Antibody Fv variants against the bacterial toxin HicA

The surface this Fv covers on HicA, the toxin of a bacterial toxin-antitoxin pair, spans a helix and neighbouring strands and loops, mixing acidic side chains with aromatic and aliphatic ones.

Target sequence: MSARKHRHTLETIFAHPVSTNLDWKAVEHLVEYLGFEIEITKNNHAKIKAEDGSEVVVILPHHGSAIQSKDEVMKLRHFLEAQGIAPDSFEK

Starting Fv: VH: QVQLVQSGAEVKKPGASVKVSCKASGYTFTNHGIHWVRQAPGQGLEWMGYIYLDNGYTKYNEKFRGKATMTSDTSASTAYMELSSLRSDDTAVYYCARKRRLGSPPAYWGQGTTVTVSS VL: DIVMTQSPSTLSASVGDRVTITCKASQDIYDLLAWYQQKPGKAPKLLISDADDLESGVPSRFSGSGSGTEFTLTISSLQPDDFATYFCQQNKGKSLTFGQGTKLEIK

Structure prediction before any mutation:
Amino acid sequence: MSARKHRHTLETIFAHPVSTNLDWKAVEHLVEYLGFEIEITKNNHAKIKAEDGSEVVVILPHHGSAIQSKDEVMKLRHFLEAQGIAPDSFEK
Amino acid sequence: QVQLVQSGAEVKKPGASVKVSCKASGYTFTNHGIHWVRQAPGQGLEWMGYIYLDNGYTKYNEKFRGKATMTSDTSASTAYMELSSLRSDDTAVYYCARKRRLGSPPAYWGQGTTVTVSS
Amino acid sequence: DIVMTQSPSTLSASVGDRVTITCKASQDIYDLLAWYQQKPGKAPKLLISDADDLESGVPSRFSGSGSGTEFTLTISSLQPDDFATYFCQQNKGKSLTFGQGTKLEIK
């Protein structure tokens, strides 16, 4: 159940062309599923930290629930790639 | 197959320190953190923190900050945990554990190291 | 910290019984819940990940369910090898935390 939802979120993050409608709650759930830490700063930025201590900062939408910036989606994609995460990471 | 092999049992007096080792072996290309978990006699499991072997990055349960110091030897695939200023309530079995993959719970466990602190 | 509370603390049962152990989280952990079995003198053994995903080599009589804050481990027909202590563990928070354990004893 969860793996299918998380694969879908990854497919959106890795989509071509780059998605401008990435649901933050789905990303948050995925990131916590991966065991990463999330800290929301006072500037509405999400600091995501992997187990090896590496981190990325994603700017959250002020309104609505979707990340609309291609640059922010690409930052998240590159971070996940560096961690060895891809859309097929949840295949059985 | 991944194995975690820990150093042998230790008996210490109050005030001493002890260093427990956890050597990871087996055929794998994945880099993971080594988690430390303690179990006092007749008690449950308590997470102490982890260390990422490749770069020595650590995260501690705040309860054990200052008590436990986690280090690694990347070339030997070995994690260490040193307990300082030992007290009788530090008597426990100390386990190291590792996730199978990112996002999984700890799946590979060492055999445990019994540390006994008595006067 | 996310507090994990198991019930019951001790469960007496006979071979062949269906047993259920519950675990409650102090906050929503989605399905990020593991179950472990531990026998005296041995390290914990992972049985179930992600609330309901049975680990390879674990007998099919073990099953998990739940999401959010309430989870169950069920053994459908208890076998002699199943008398042990069982722990739940949350995998969402900054710190991993375990339930206090449930000791499953022979009646």

All structures and outcomes here are computed, and none has been confirmed by experiment. Numbering is sequential along each chain. Binder residues are marked VH or VL, and all others belong to HicA. Each candidate is built on and compared with the template, the best design so far.

1. VH Tyr50 lies against Glu51 and hydrogen-bonds to its backbone, while VL Tyr30 touches His29 and hydrogen-bonds to Glu32. What follows from VH Tyr50 to Asn with VL Tyr30 to Ser? The pair is predicted to diminish binding greatly. VH Asn50 hardly reaches Glu51 and VL Ser30 holds no lasting contact, although VH Tyr57 now meets Glu51. Both new side chains seem too short to stand in for the rings.

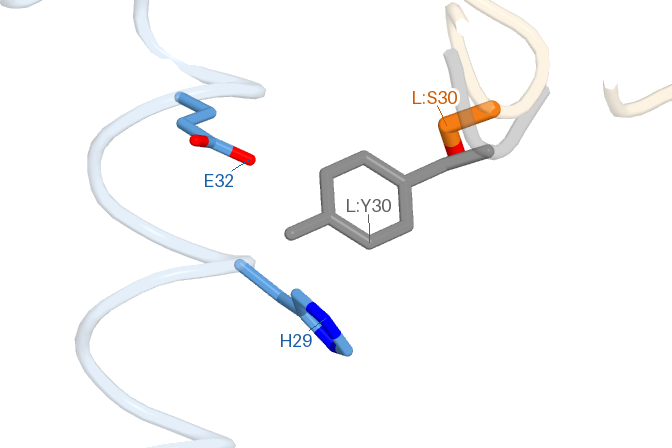
VL Tyr30 to Ser beside His29 and Glu32, with the old side chain gray, the new one orange and target residues blue. These views use one predicted model apiece and draw its polar contacts as dashes; the text follows the consensus of the predictions, so the two can differ.

2. VL Leu32 rests on Tyr33, and VL Lys92 on Glu32. How does VL Leu32 to Ile fare with VL Lys92 to Tyr? Predicted binding is essentially unchanged, so the template stays. Both contacts persist, VL Tyr92 hydrogen-bonds to Glu32, and VH Arg101 engages Tyr33 and Phe90. However, VL Tyr30 lets go of Glu32, so gains and losses may cancel.

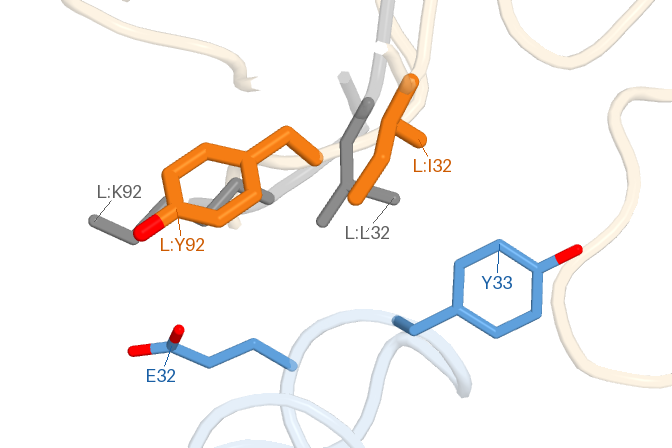
VL Leu32 to Ile and VL Lys92 to Tyr, with Glu32 and Tyr33.

3. What does VH Tyr50 to Asn do alone, removing the ring beside Glu51? It is predicted to diminish binding. The backbone hydrogen bond and most of that residue's packing disappear, probably for lack of reach. The larger loss in candidate 1 suggests that VL Tyr30 contributes too.

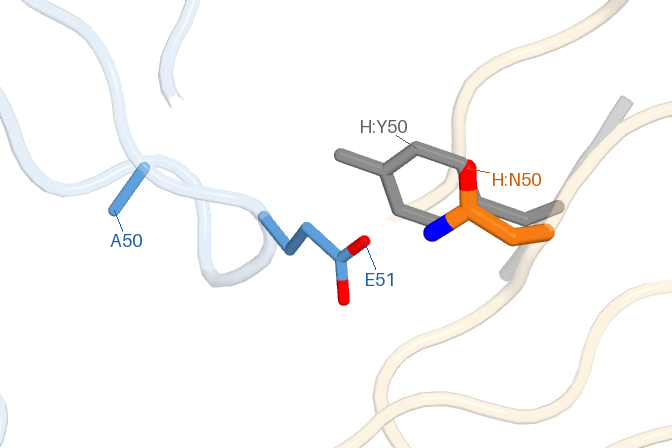
VH Tyr50 to Asn, with Ala50 and Glu51.

4. VH Asn55 hydrogen-bonds to the Asp52 backbone, and VL Tyr30 covers His29 and Glu32. What about VH Asn55 to Asp with VL Tyr30 to Lys? Expected binding diminishes sharply, and the Fv cannot be placed reliably. A carboxylate near Asp52 could be repelled, but neither replacement is tested alone.

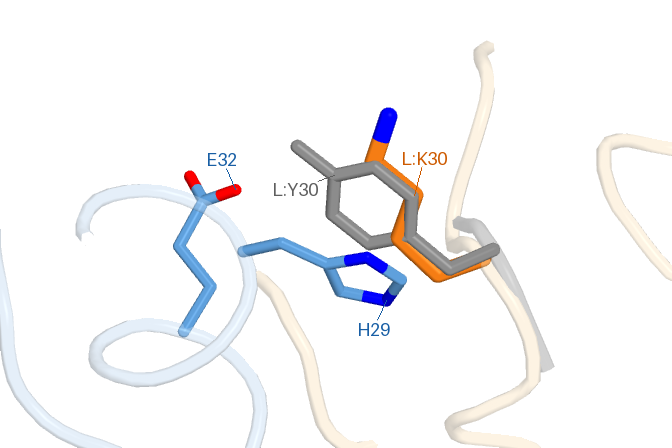
VL Tyr30 to Lys near His29 and Glu32, overlaid on the template's pose.

5. VH Tyr57 lies over Asp52 and Gly53, and VL Asp31 hydrogen-bonds to Ser2. What comes of VH Tyr57 to Asn with VL Asp31 to Asn? Together they are predicted to diminish binding. VL Asn31 keeps the Ser2 bond, while VH Asn57 touches Asp52 and bonds to the Glu51 backbone but leaves Gly53. The added hydrogen bond may not repay the lost ring surface.

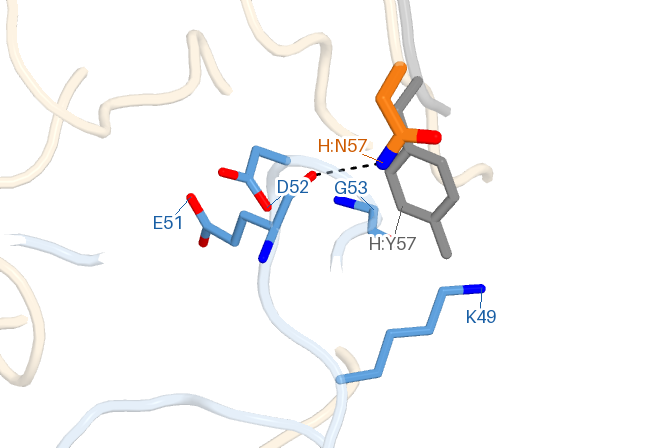
VH Tyr57 to Asn, with Glu51, Asp52 and Gly53.

6. VH Tyr57 contacts Asp52 and VL Tyr30 contacts Glu32, both acidic partners. How do VH Tyr57 to Arg and VL Tyr30 to Arg perform? Modelled binding diminishes greatly, with no dependable pose. Complementary charge apparently cannot make up for losing both rings.

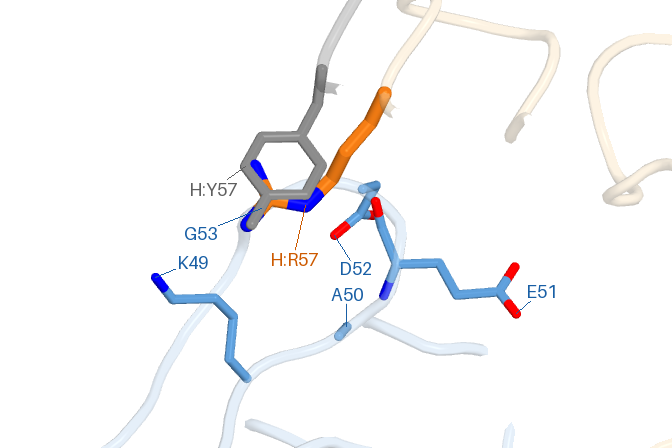
VH Tyr57 to Arg, with target residues Lys49 through Gly53.

7. VH Tyr52 leans on Glu51 and Asp52, and VH Gly103 shares a backbone hydrogen bond with Leu34. What happens with VH Tyr52 to Arg and VH Gly103 to Met? The combination is predicted to diminish binding severely. Its placement is uncertain, so lost aromatic packing and crowding near Leu34 are only possible reasons.

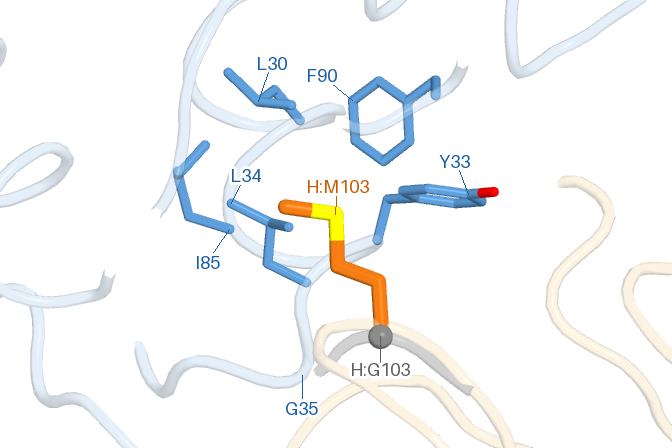
VH Gly103 to Met near Tyr33, Leu34 and Phe90, overlaid on the template's pose.

8. VH Asn55 bonds to the Asp52 backbone, and VL Lys92 lies along Glu32. What is the effect of VH Asn55 to Thr with VL Lys92 to Phe? Predicted binding diminishes steeply, and no trustworthy pose emerges. Since candidate 2 tolerates a ring at VL position 92, suspicion leans toward the threonine, without proof.

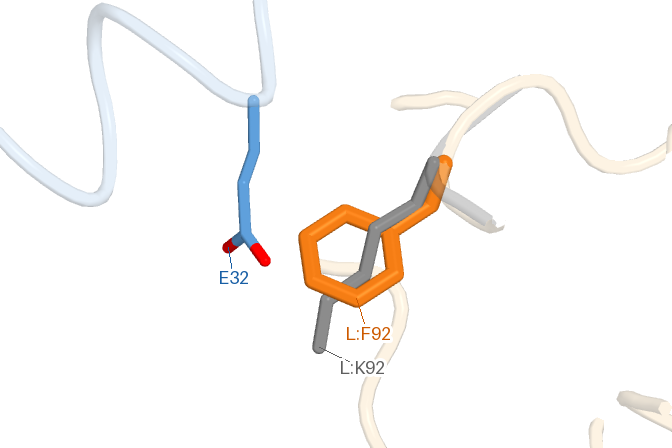
VL Lys92 to Phe near Glu32, overlaid on the template's pose.

9. VL Asn91 only grazes Glu32. Does VL Asn91 to Gly matter? Computed binding stays about level, and the template is retained. Glycine is equally marginal to Glu32, suggesting that the amide offers little direct contact.

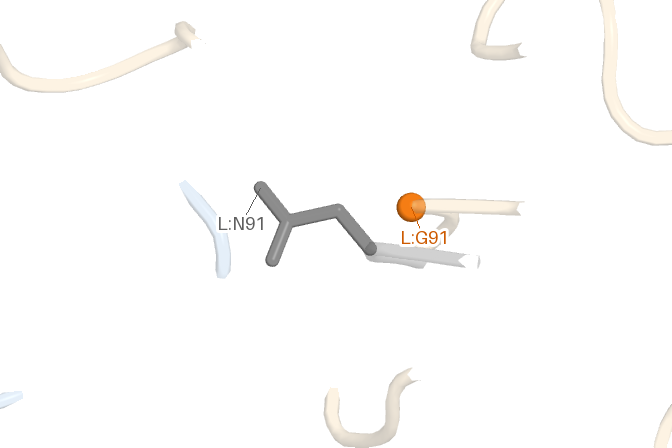
VL Asn91 to Gly, with no target residue near enough to draw.

10. VH Tyr57 covers Asp52 and Gly53, and VL Asp50 hydrogen-bonds to Tyr33. Where do VH Tyr57 to Gly and VL Asp50 to Glu lead? They are predicted to diminish binding greatly, leaving the pose unresolved. Glycine removes the ring and may loosen its loop, while the longer acid might fit Tyr33 poorly.

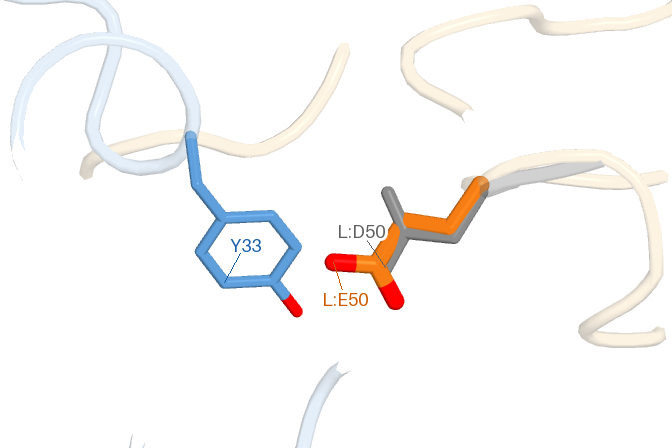
VL Asp50 to Glu near Tyr33, overlaid on the template's pose.

11. VH Gly33 scarcely meets Glu51, and VL Lys94 rests against Glu37. What results from VH Gly33 to Ala with VL Lys94 to Pro? The pair is predicted to boost binding, and both enter the template. The new residues keep the same contacts, which leaves the gain unexplained. Either replacement might stiffen its loop helpfully.

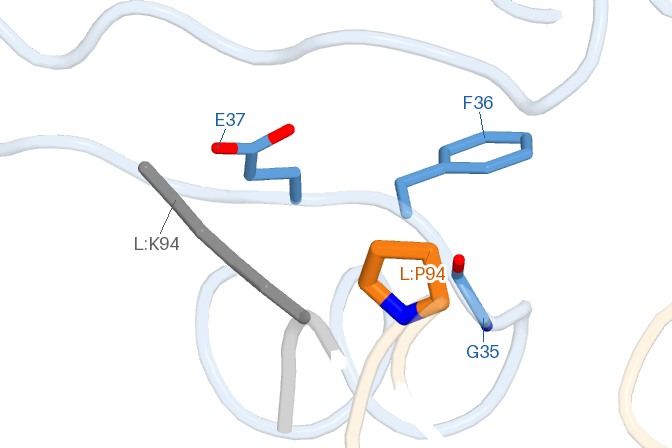
VL Lys94 to Pro near Gly35, Phe36 and Glu37, with the old binder overlaid on the new pose.

12. In this template, VH Tyr57 covers Asp52 and Gly53, while VH Gly103 just brushes Tyr33 and Leu34. How about VH Tyr57 to Leu with VH Gly103 to His? Expected binding diminishes sharply, with no reliable placement. Leucine lacks a flat face and histidine may crowd the helix, but their effects cannot be separated.

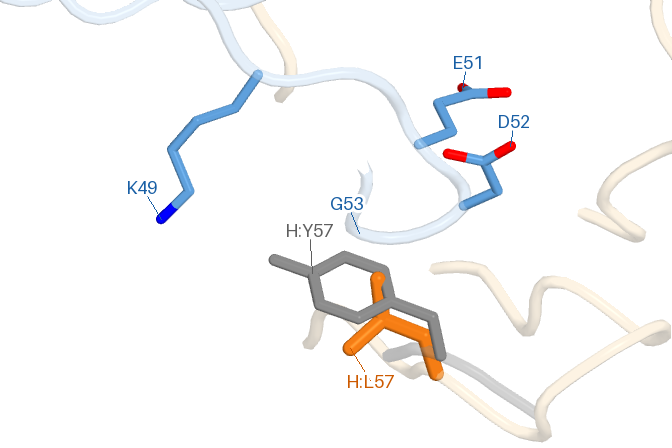
VH Tyr57 to Leu, with Glu51, Asp52 and Gly53.

13. Glu32 forms a salt bridge with VL Lys92 and a backbone hydrogen bond with VL Gly93. What do VL Lys92 to Gln and VL Gly93 to Tyr bring? They greatly diminish predicted binding, and the pose becomes uncertain. Candidate 2 gives up this lysine without net cost, so disturbing the glycine's backbone geometry is a plausible cause.

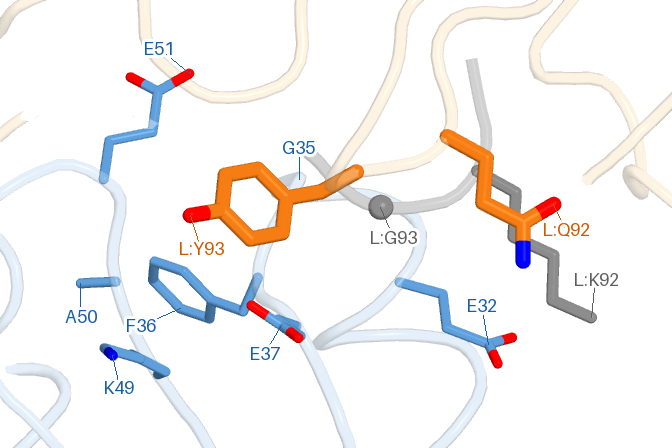
VL Lys92 to Gln and VL Gly93 to Tyr, with Glu32, Gly35, Glu37 and Glu51.

14. VL Tyr30 engages His29 and Glu32, while VL Asp50 now only skims Tyr33. How does VL Tyr30 to Lys fare with VL Asp50 to Phe? Modelled binding diminishes. Yet VL Lys30 touches His29 and forms a salt bridge with Glu32, VL Phe50 meets Tyr33, and VH His35 bonds to Glu51. These gains may be worth less than the tyrosine, as exposed salt bridges often contribute little.

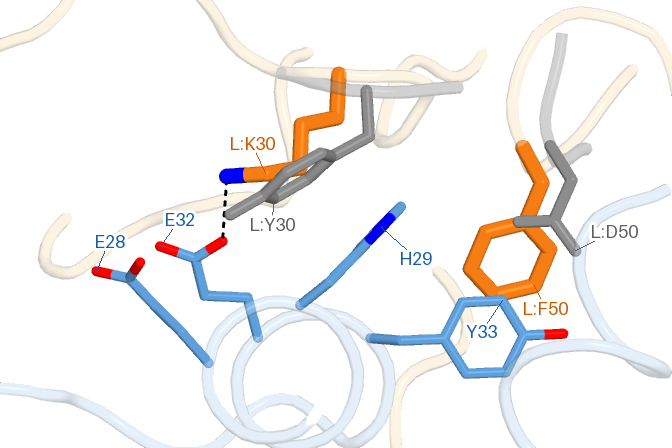
VL Tyr30 to Lys and VL Asp50 to Phe, with His29, Glu32 and Tyr33.

15. VH Tyr50 holds Glu51, and VL Pro94 sits against Glu37. What follows from VH Tyr50 to Thr with VL Pro94 to Tyr? The pair is predicted to diminish binding heavily, and no credible pose remains. Threonine probably falls short of Glu51, as asparagine does, and losing proline may add to the cost.

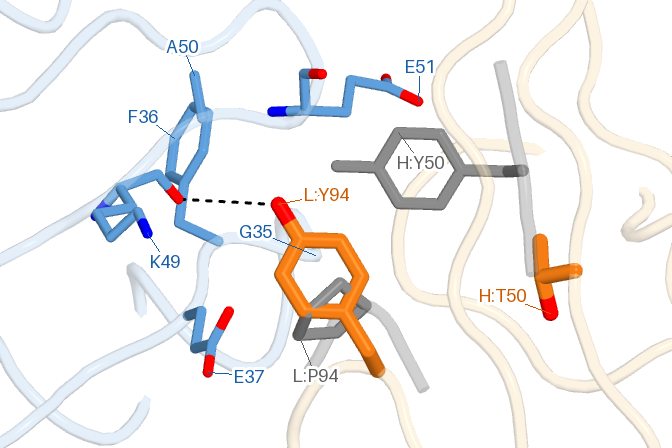
VH Tyr50 to Thr and VL Pro94 to Tyr, with Glu37 and Glu51.

16. VL Leu32 contacts Tyr33. What does VL Leu32 to Ile do by itself? It is predicted to boost binding and joins the template. Isoleucine stays on Tyr33, while VL Asp50 settles against that ring and VH Arg101 against Phe90. Branching nearer the backbone may let these neighbours fit better. In candidate 2, the accompanying replacement or the earlier template may mask this benefit.

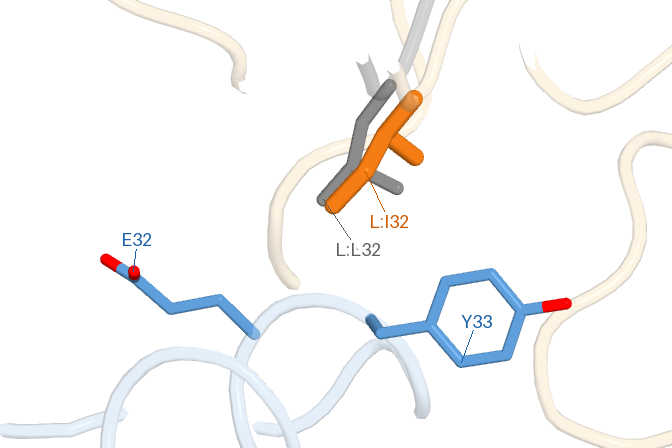
VL Leu32 to Ile, with Glu32 and Tyr33.

17. VH Asp54 has no persistent target contact, and VL Asn91 grazes Glu32. What comes of VH Asp54 to Gly with VL Asn91 to Gly? Predicted binding gets a boost, and both are carried forward. Neither glycine adds a contact to explain it. Removing negative charge near an acidic surface could help, but candidate 9 uses an older template, so the credit remains unassigned.

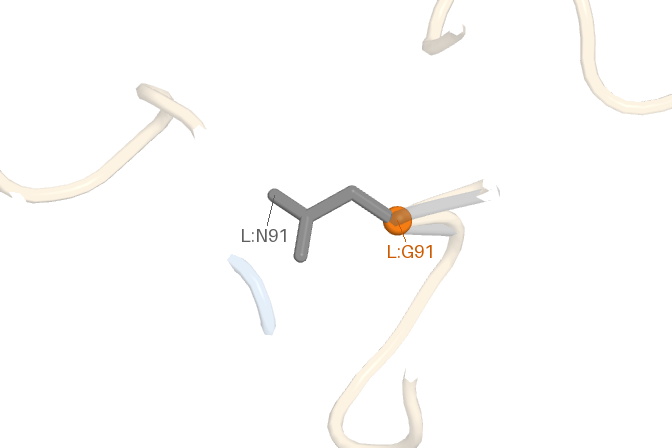
VL Asn91 to Gly, with no target residue within drawing range.

18. VH Tyr57 now spans Glu51, Asp52 and Gly53. What does VH Tyr57 to Phe change? Expected binding is much the same, and the template stands. Phenylalanine covers Lys49, Asp52 and Gly53, suggesting that the ring matters more than its hydroxyl.

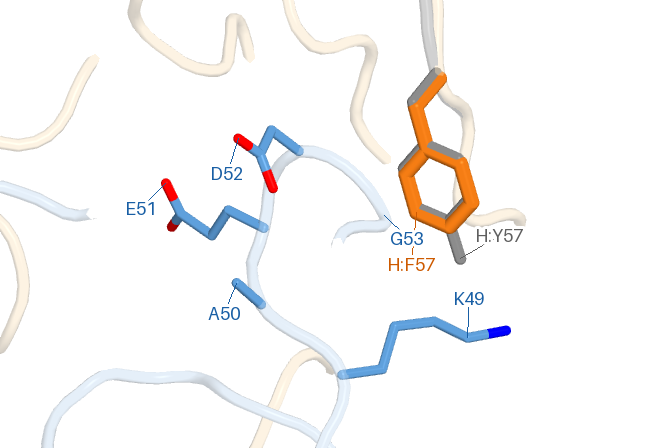
VH Tyr57 to Phe, with target residues Lys49 through Gly53.

Candidate 17 is the best design overall, combining VH Gly33 to Ala, VH Asp54 to Gly, VL Leu32 to Ile, VL Asn91 to Gly and VL Lys94 to Pro. Together these are predicted to boost binding greatly over the start, with a confidently modelled interface.

Final Fv: VH: QVQLVQSGAEVKKPGASVKVSCKASGYTFTNHAIHWVRQAPGQGLEWMGYIYLGNGYTKYNEKFRGKATMTSDTSASTAYMELSSLRSDDTAVYYCARKRRLGSPPAYWGQGTTVTVSS VL: DIVMTQSPSTLSASVGDRVTITCKASQDIYDILAWYQQKPGKAPKLLISDADDLESGVPSRFSGSGSGTEFTLTISSLQPDDFATYFCQQGKGPSLTFGQGTKLEIK

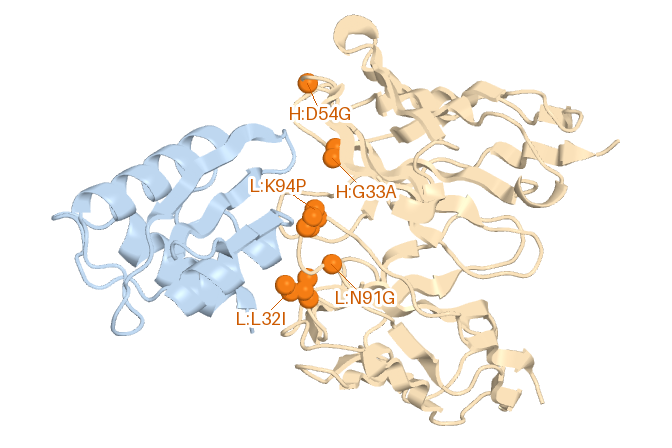
The final complex, with HicA pale blue, the Fv pale orange and side chains that differ from the start as orange spheres.

Against HicA, the predictions favor aromatic cover over two acidic patches. Around Glu51 and Asp52, this comes from VH Tyr50, VH Tyr52 and either Tyr or Phe at VH position 57, supported by VH Asn55's hydrogen bond. On the helix, VL Tyr30 covers His29 and Glu32, and isoleucine at VL position 32 suits Tyr33. VL Pro94 fits beside Glu37, though its gain is shared with VH Ala33.

The final model also sets VH Leu102 against Phe36 and Ile85, with salt bridges from VH Lys59 to Glu37, VH Lys99 to Glu51 and VL Asp53 to HicA's Lys92, although no candidate varies these residues.

The predictions disfavor trading the interface tyrosines for small or positively charged residues. On evidence from paired replacements only, they also disfavor replacing VH Asn55 or adding bulk at VH Gly103 and VL Gly93, where the binder's backbone meets the target.